# Designing an antibody Fv against E. coli YecH

Our target is YecH, an uncharacterized protein from Escherichia coli: MDSIHGHEVLNMMIESGEQYTHASLEAAIKARFGEQARFHTCSAEGMTAGELVAFLAAKGKFIPSKDGFSTDQSKICRH

Our starting design is an antibody Fv: VH: QVQLVQSGAEVKKPGSSVKVSCKASGGTFSSYNFHWVRQAPGQGLEWIGRINANNGRINYNQKFKGRATITADKSTSTAYMELSSLRSEDTAVYYCARSIIPPTPVLPYWGQGTLVTVSS VL: QIQLTQSPSSLSASVGDRVTITCSASSSVSSIYWYQQKPGKAPKAWIYYTSNLQSGVPSRFSGSGSGTDYTLTISSLQPEDFATYYCQQASSYPRTFGGGTKVEIK

Folding the sequences together gives this model.
């Protein structure tokens, strides 16, 4: 399986309309893309689901709320 | 076995309100999102909104904001949609549909539909 | 909101024909979801994430596309395939559907 771009995870979050924790997002990523999937972004590659979640959080891609976090299209790098 | 059973057809006058119910069986009610979609006679599908039955979070189509109220009752496993200030153009079949809370945006399970007719 | 334009709005075809239905989005979407609806019945989920067939959907159906342009293809039309097909996007709120493509027997 080819490496999956991190924006696919952001799109998944937007489409679901759900609020996530780190744990629930990691579980959703594994359910959607497979437990052995690897992820990349413009600046990082070879990440597991858990590493990707941490990376996206560090890049400010999540919008916090009382019940967890979400994202929106403004957080997706179009280029 | 999944079933979504909706309340019966309604005939309403302009300016009134209607509340459609959607009783769910099969699976744990709080594991799902419930969506409301309508279809005017001979027309396509229009999304009204959804509720997360676990935490009560709701998203509305802005077109219906202020007129639509979506709720869920865990104790009866029933989702509701109320539409106020009815007009003739609100005549449609109203569907509830269910998706699982880990995110699948597809709607694999639909109720049978509820015809709401608005006429004077 | 994102508008979805389906083409054609209706078509007539014979059993065994190859049928292609298009769905064009007014701005880029991440995926398209397809539904089949027969008269008097609720829509059925048919294709999700652009190309994945729902359980029970025959392999003669396929979906493809990216960005703004998506298709549903039936490789060899069968009598049970006569229905209206709708595309749907979930990349932004409100969630929107295409206007439908009615597939009729010739």
């Amino acid at each position: 399986m080819d490496s999956i771009h991190g924006h696919e995870v952001l799109n998944m979050m937007i489409e679901s309309g759900e609020q996530y924790t780190h744990a629930s997002l990691e579980a959703a990523i594994k359910a959607r893309f497979g437990e052995q999937a690897r992820f990349h972004t413009c600046s990082a590659e070879g990440m597991t689901a858990g590493e990707l979640v941490a990376f996206l959080a560090a890049k400010g891609k999540f919008i916090p709320s009382k019940d967890g976090f979400s994202t929106d299209q403004s957080k997706i790098c179009r280029h | 076995q999944v079933q979504l059973v909706q309340s019966g057809a309604e005939v309403k006058k302009p300016g009134s309100s209607v509340k459609v119910s959607c009783k769910a069986s099969g699976g744990t009610f709080s594991s799902y999102n419930f969506h409301w979609v309508r279809q005017a006679p001979g027309q396509g599908l229009e999304w009204i909104g959804r509720i997360n039955a676990n935490n009560g979070r709701i998203n509305y189509n802005q077109k219906f904001k202020g007129r639509a109220t979506i709720t869920a009752d865990k104790s009866t496993s029933t989702a509701y949609m109320e539409l106020s200030s009815l007009r003739s153009e609100d005549t449609a079949v109203y569907y509830c549909a269910r998706s699982i809370i880990p995110p699948t945006p597809v709607l694999p399970y639909w109720g049978q539909g509820t015809l709401v007719t608005v006429s004077s | 909101q994102i508008q979805l334009t389906q083409s054609p709005s209706s078509l007539s075809a014979s059993v065994g024909d190859r049928v292609t239905i298009t769905c064009s989005a007014s701005s880029s979407v991440s995926s398209i979801y397809w539904y089949q609806q027969k008269p008097g019945k609720a829509p059925k989920a048919w294709i999700y994430y652009t190309s994945n067939l729902q359980s029970g959907v025959p392999s003669r159906f396929s979906g493809s596309g990216s960005g703004t342009d998506y298709t549903l293809t039936i490789s060899s039309l069968q009598p049970e395939d006569f229905a209206t097909y709708y595309c749907q996007q979930a990349s932004s709120y409100p969630r929107t559907f295409g206007g439908g493509t009615k597939v009729e027997i010739k």

The site to watch on YecH includes helical residues N11, M12, I14, E15 and S16, then a loop from G17 to Y20. Helical A28, A31, R32 and Q73 and the loop from S65 to D67 complete it. Numbering runs sequentially along each chain, not by an antibody scheme. All structures and outcomes here are computed, and nothing is measured at the bench.

## Round 1: heavy-chain P102->Y

We begin in CDR-H3 with heavy-chain P102->Y, which is predicted to strengthen binding. The starting design cannot be placed reliably on YecH. With tyrosine it can: the new residue lies against target E18, Y20, S24 and A28 and hydrogen-bonds to the backbone of Q19. A broad ring with a polar tip plausibly suits this mixed surface. We keep it.

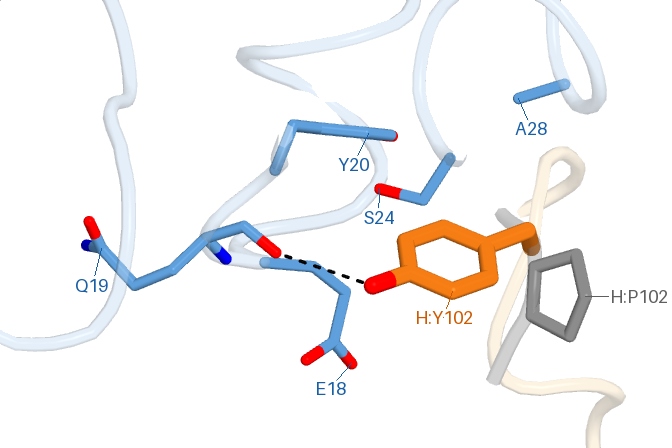
Heavy-chain P102->Y, with the old side chain gray, the new one orange, and target E18, Q19, Y20, S24 and A28 blue. Only one of the repeated predictions is pictured each time, with dashes for its possible hydrogen bonds; the description keeps to bonds found in a majority of the models.

## Round 2: heavy-chain P103->Y

The same mutation next door, heavy-chain P103->Y, ranks worse. Proline rests against target M12 and R32, and with tyrosine the complex becomes uncertain. The larger ring may not fit, or the loop may need proline's rigidity. P103 stays.

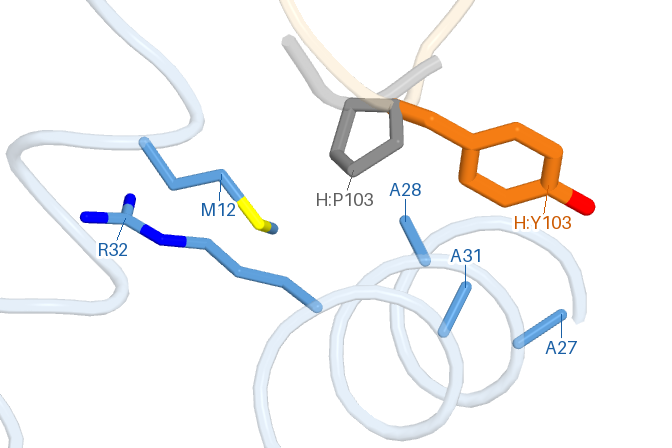
Heavy-chain P103->Y with target M12, A27, A28, A31 and R32.

## Round 3: heavy-chain R50->A/I101->Y

Heavy-chain R50->A/I101->Y is expected to reduce affinity. R50, in CDR-H2, forms a salt bridge with target E18 and a hydrogen bond to the backbone of G17, while I101, in CDR-H3, touches E18. The double mutant has no dependable pose. Losing the positive charge is a plausible cause, but we cannot separate the mutations, and we keep neither.

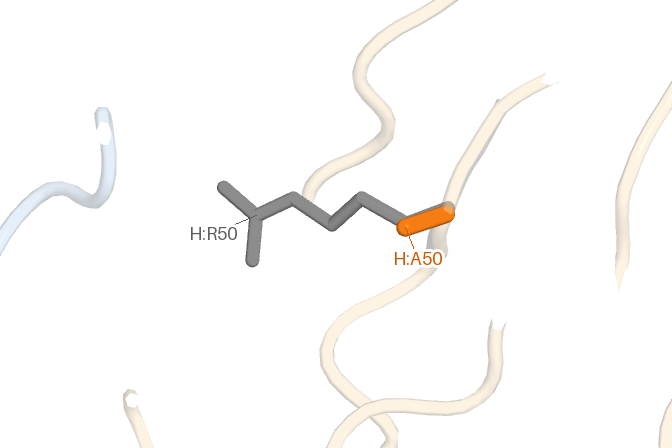
Heavy-chain R50->A, with the old binder laid onto the new pose and no target residue near enough to draw.

## Round 4: heavy-chain R57->I

With heavy-chain R57->I, in CDR-H2, the design is predicted to bind worse. Arginine lies along target Q19, whereas the isoleucine variant finds no clear placement. A branched hydrocarbon may be a poor partner for this polar loop, so arginine remains.

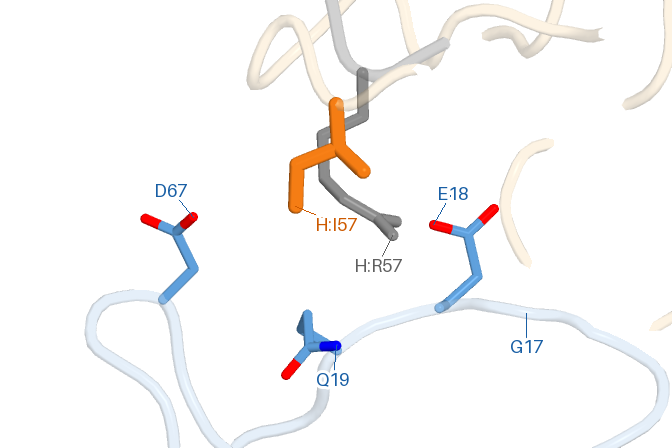
Heavy-chain R57->I with target G17, E18, Q19 and D67.

## Round 5: heavy-chain N33->Y

In CDR-H1, heavy-chain N33->Y is predicted to weaken binding. Asparagine donates a hydrogen bond to target E18. Tyrosine could do so in principle, yet the pose becomes unreliable, perhaps because its ring crowds the glutamate. We drop the mutation.

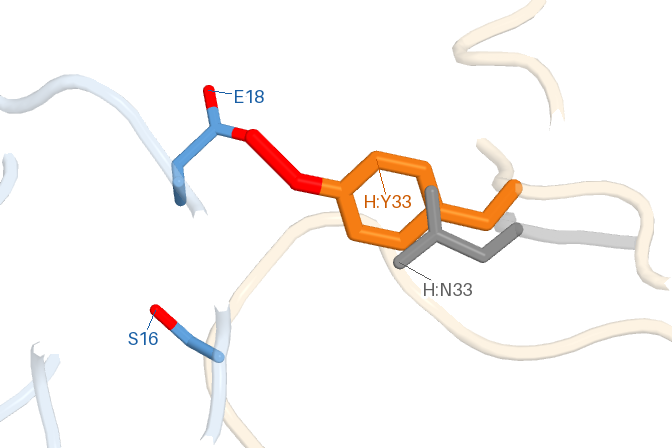
Heavy-chain N33->Y beside target S16 and E18.

## Round 6: light-chain R95->S

Light-chain R95->S, in CDR-L3, ranks about the same. Arginine hydrogen-bonds to the backbone of target E15, while serine makes no consistent contact. Meanwhile light-chain S31 gains a hydrogen bond to E15, which may offset the loss. The best design so far keeps R95.

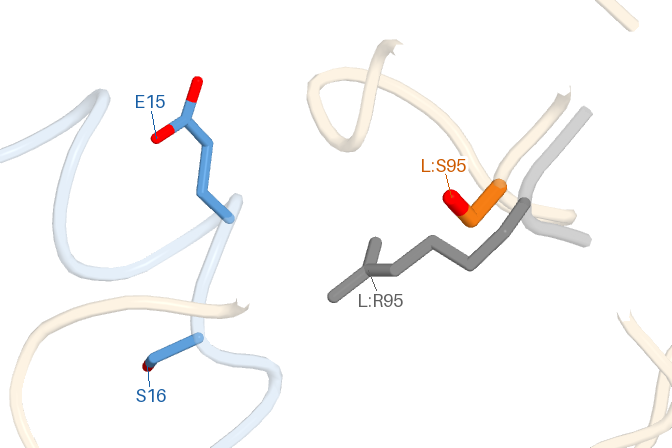
Light-chain R95->S beside target E15 and S16.

## Round 7: heavy-chain Y102->S/P105->Y

Back in CDR-H3, heavy-chain Y102->S/P105->Y leaves predicted binding essentially unchanged. Serine trades tyrosine's broad packing and backbone bond for a hydrogen bond to target Y20, and Y105 leans on target E15 as proline does. Hydrogen bonds also appear from the light-chain S28 backbone to target Q73 and from light-chain S31 to E15. Gains and losses may cancel, and the pair is not adopted.

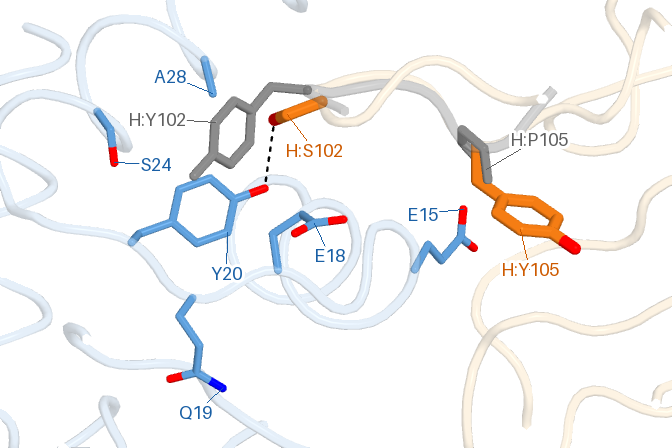
Heavy-chain Y102->S/P105->Y with target E15, E18, Q19, Y20, S24 and A28.

## Round 8: light-chain R95->Y

Light-chain R95->Y ranks worse. We go from an arginine bonded to the target E15 backbone to a complex with no trustworthy arrangement. Since serine is tolerated here, the rigid bulk of tyrosine is a likelier problem than the missing charge. R95 stays.

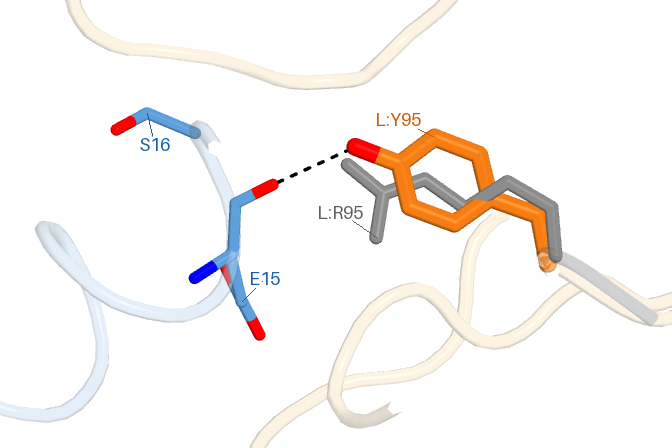
Light-chain R95->Y beside target E15 and S16.

## Round 9: heavy-chain N33->S/R50->K

Heavy-chain N33->S/R50->K is expected to enhance affinity. Lysine preserves the salt bridge to target E18, while its backbone hydrogen bond goes to S16 instead of G17. Serine only grazes E18, where asparagine forms a hydrogen bond. Elsewhere, heavy-chain N52 settles against E18, light-chain Y93 bonds to the target S16 backbone, and heavy-chain P105 leaves target E15.

Smaller side chains may let the target loop nestle in more comfortably, although this round credits only the pair. We carry both forward alongside Y102.

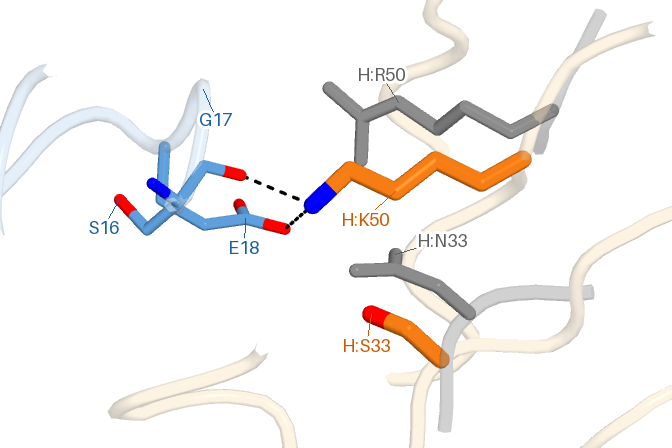
Heavy-chain N33->S/R50->K with target S16, G17 and E18.

## Round 10: heavy-chain R57->T

Heavy-chain R57->T is predicted to weaken binding greatly. At this stage arginine both touches target Q19 and hydrogen-bonds to the backbone of G17. Threonine leaves the pose unresolved. Like isoleucine, it is short, branched and uncharged, which suggests that this position needs reach, charge or both. We retain arginine.

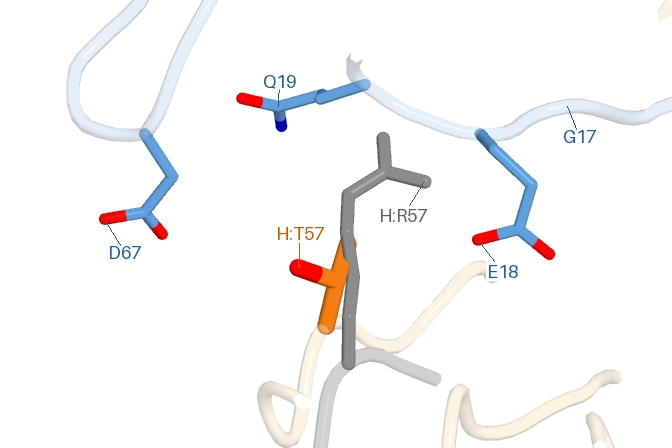
Heavy-chain R57->T with target G17, E18, Q19 and D67.

## Round 11: heavy-chain K50->H

Heavy-chain K50->H ranks far worse. Lysine links target E18 and the S16 backbone, and with histidine no convincing complex forms. Histidine is shorter and mostly neutral at physiological pH, so it probably cannot sustain the salt bridge. Lysine remains.

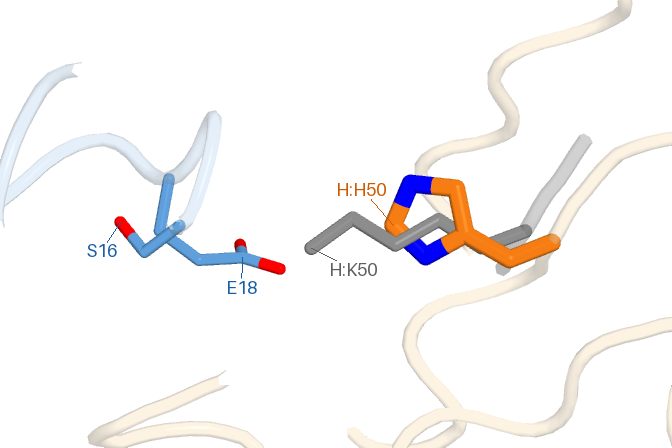
Heavy-chain K50->H beside target S16 and E18.

## Round 12: heavy-chain Y102->P

With heavy-chain Y102->P, restoring the starting residue, the design is predicted to bind far better. Proline gives up tyrosine's contacts with target E18, Q19, Y20 and S24 and sits against A28 and A31, small nonpolar partners for its compact ring.

Other heavy-chain contacts shift too. K50 adds a hydrogen bond to the target G17 backbone, N55 meets target D67, and P103 exchanges target M12 for S16, while N52 and I101 stop packing against target E18.

How does this square with round 1? The heavy chain now carries S33 and K50. Tyrosine may help the original surface find a pose, while proline allows a better fit once those residues are present. This becomes the best design so far.

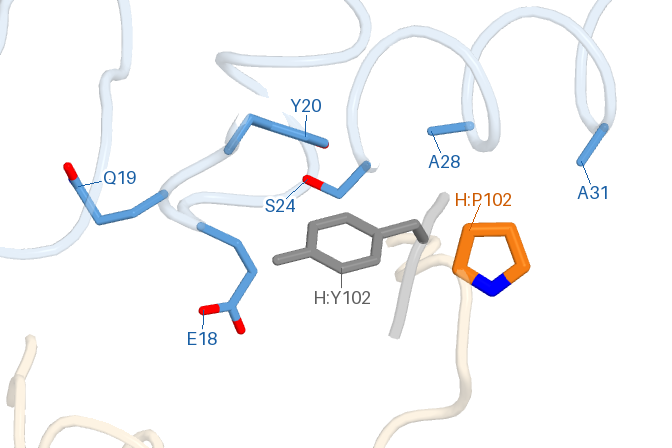
Heavy-chain Y102->P with target E18, Q19, Y20, S24, A28 and A31.

## Round 13: heavy-chain K50->R/P103->Y

Heavy-chain K50->R/P103->Y is expected to reduce affinity sharply. Lysine holds target E18 and the backbone of S16 and G17, and proline fits against S16 and E18. Replacing both leaves the Fv without a reliable position. Either mutation could contribute, and both are discarded.

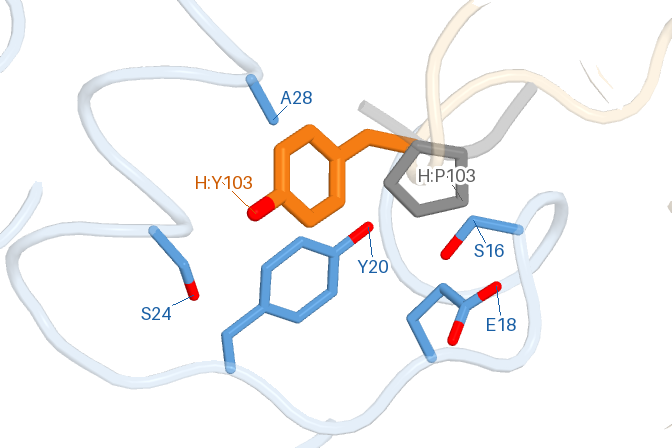
Heavy-chain P103->Y with target S16, E18, Y20, S24 and A28.

## Round 14: heavy-chain S33->R

Heavy-chain S33->R ranks far worse. Serine by now hydrogen-bonds to target E18, and arginine replaces that with packing and a salt bridge. Light-chain S30 and Y49 even gain hydrogen bonds to target E15 and R32, respectively.

But look at the heavy-chain neighbors: K50 loses its bond to target G17, N52 its bond to E18, and N55 its contact with D67. The bulky arginine seems to disrupt more than it adds. We keep serine.

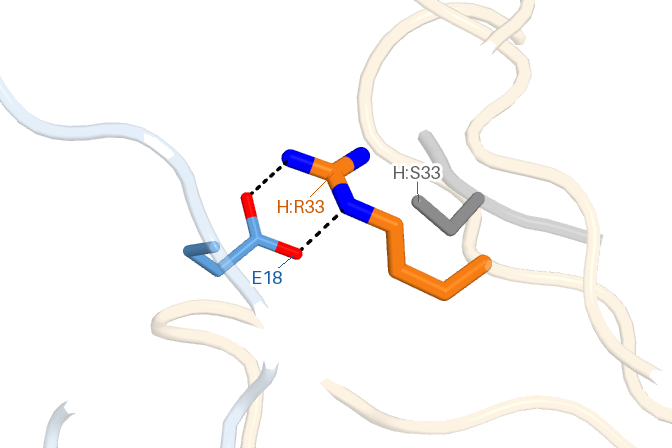
Heavy-chain S33->R beside target E18.

## Round 15: heavy-chain K50->R

On its own, heavy-chain K50->R is predicted to weaken binding greatly. Arginine keeps the salt bridge to target E18 and the bond to the G17 backbone, but both this position and light-chain R95 lose hold of the target S16 backbone. Heavy-chain P103 gains contact with target Y20. Charge is unchanged, so lysine's compact tip probably fits better than arginine's broad, flat one. K50 stays.

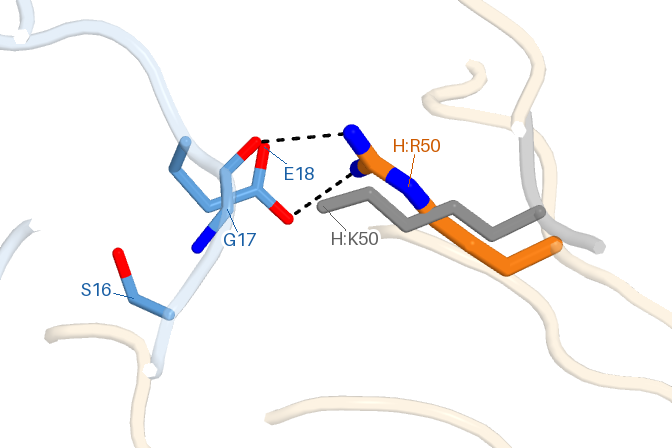
Heavy-chain K50->R with target S16, G17 and E18.

## Round 16: heavy-chain S33->T/K50->R

Heavy-chain S33->T/K50->R ranks far worse, although both positions retain their bonds to the target, including the one to S16. Losing that bond therefore cannot be the whole trouble with arginine.

Farther away, heavy-chain R57 trades its salt bridge with target D67 for a bond to the G17 backbone. Heavy-chain P103 leaves target S16, and light-chain S30 leaves E15. These shifts may matter, but the local contacts do not explain the result. Neither mutation is kept.

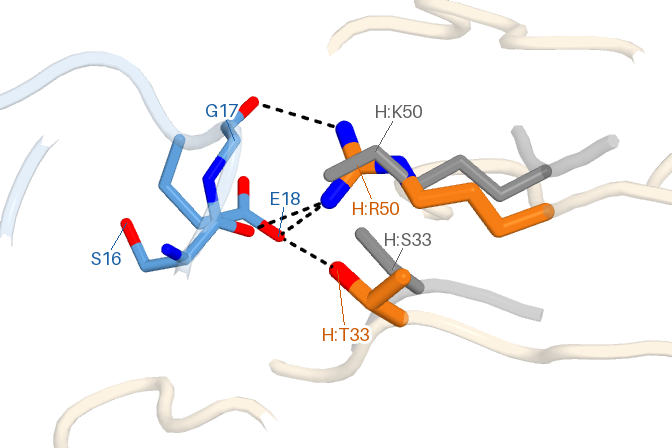
Heavy-chain S33->T/K50->R with target S16, G17 and E18.

## Round 17: light-chain S31->T

In CDR-L1, light-chain S31->T is expected to reduce affinity substantially. Serine only brushes target E15, yet with threonine the pose is uncertain. The added methyl group might crowd its surroundings, but so faint a contact hardly explains so large an effect. Serine remains.

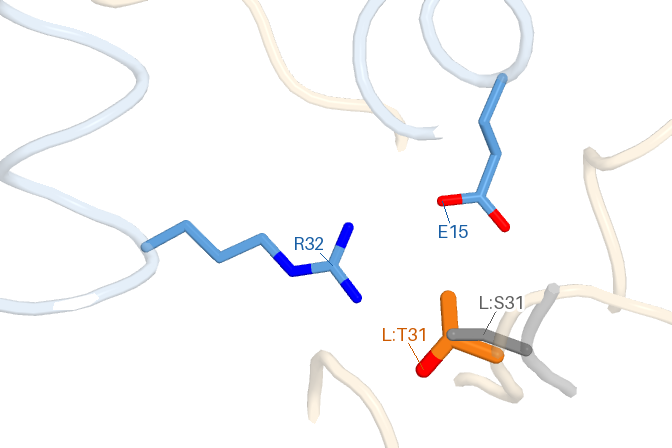
Light-chain S31->T with target E15 and R32.

## Round 18: light-chain Y49->Q

With light-chain Y49->Q, in CDR-L2, the design is predicted to bind far worse. Tyrosine lies against target R32, and the glutamine variant has no well-defined placement. An aromatic face is a good partner for arginine, and a flexible amide probably cannot replace it. We keep tyrosine.

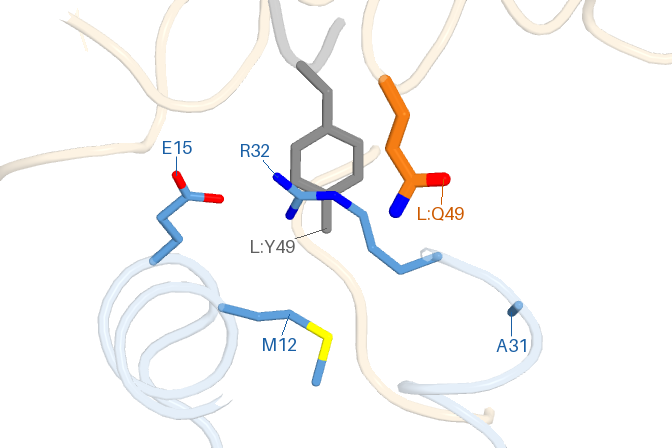
Light-chain Y49->Q with target M12, E15, A31 and R32.

## The final design: heavy-chain N33->S/R50->K

The best design overall comes from round 12: VH: QVQLVQSGAEVKKPGSSVKVSCKASGGTFSSYSFHWVRQAPGQGLEWIGKINANNGRINYNQKFKGRATITADKSTSTAYMELSSLRSEDTAVYYCARSIIPPTPVLPYWGQGTLVTVSS VL: QIQLTQSPSSLSASVGDRVTITCSASSSVSSIYWYQQKPGKAPKAWIYYTSNLQSGVPSRFSGSGSGTDYTLTISSLQPEDFATYYCQQASSYPRTFGGGTKVEIK

With proline restored at heavy-chain position 102, it differs from the start only by heavy-chain N33->S/R50->K. It ranks far better than the start, and its predicted interface carries moderate confidence.

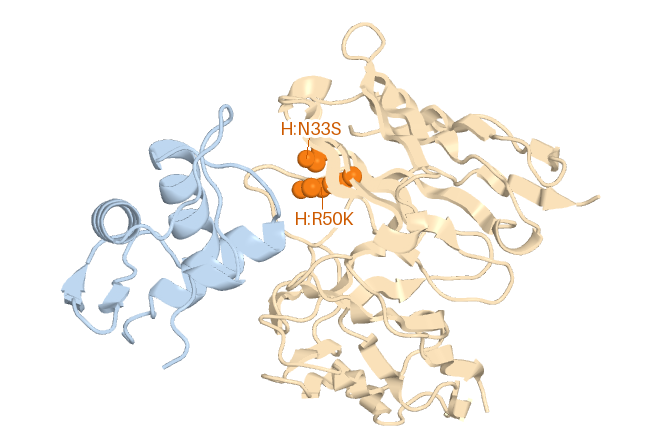
The whole final complex, with YecH pale blue, the Fv pale orange, and heavy-chain S33 and K50 as orange spheres.

## What YecH wants from a binder

The predictions favor a closely fitted polar network around target E18. Heavy-chain K50 supplies the charge and bonds to the backbone of target S16 and G17, while heavy-chain S33 and N52 act as small hydrogen-bond donors. The long, positive heavy-chain R57 reaches target Q19 and D67. With that network present, compact CDR-H3 prolines are favored: P102 against target A28 and A31, and P103 against S16 and E18.

Target E15 is cradled by heavy-chain P105 and light-chain S30, Y33 and A90. Light-chain R95 bonds to the nearby backbone, though serine is tolerated there in an earlier design. The light chain also does best with a small S31 and an aromatic Y49 facing target R32.

The predictions argue against bulk at heavy-chain 33 and 103, arginine or histidine in place of heavy-chain K50, short branched residues at heavy-chain 57, and tyrosine at light-chain 95. They also favor retesting a position after its neighbors change, since the better residue at heavy-chain 102 depends on what surrounds target E18.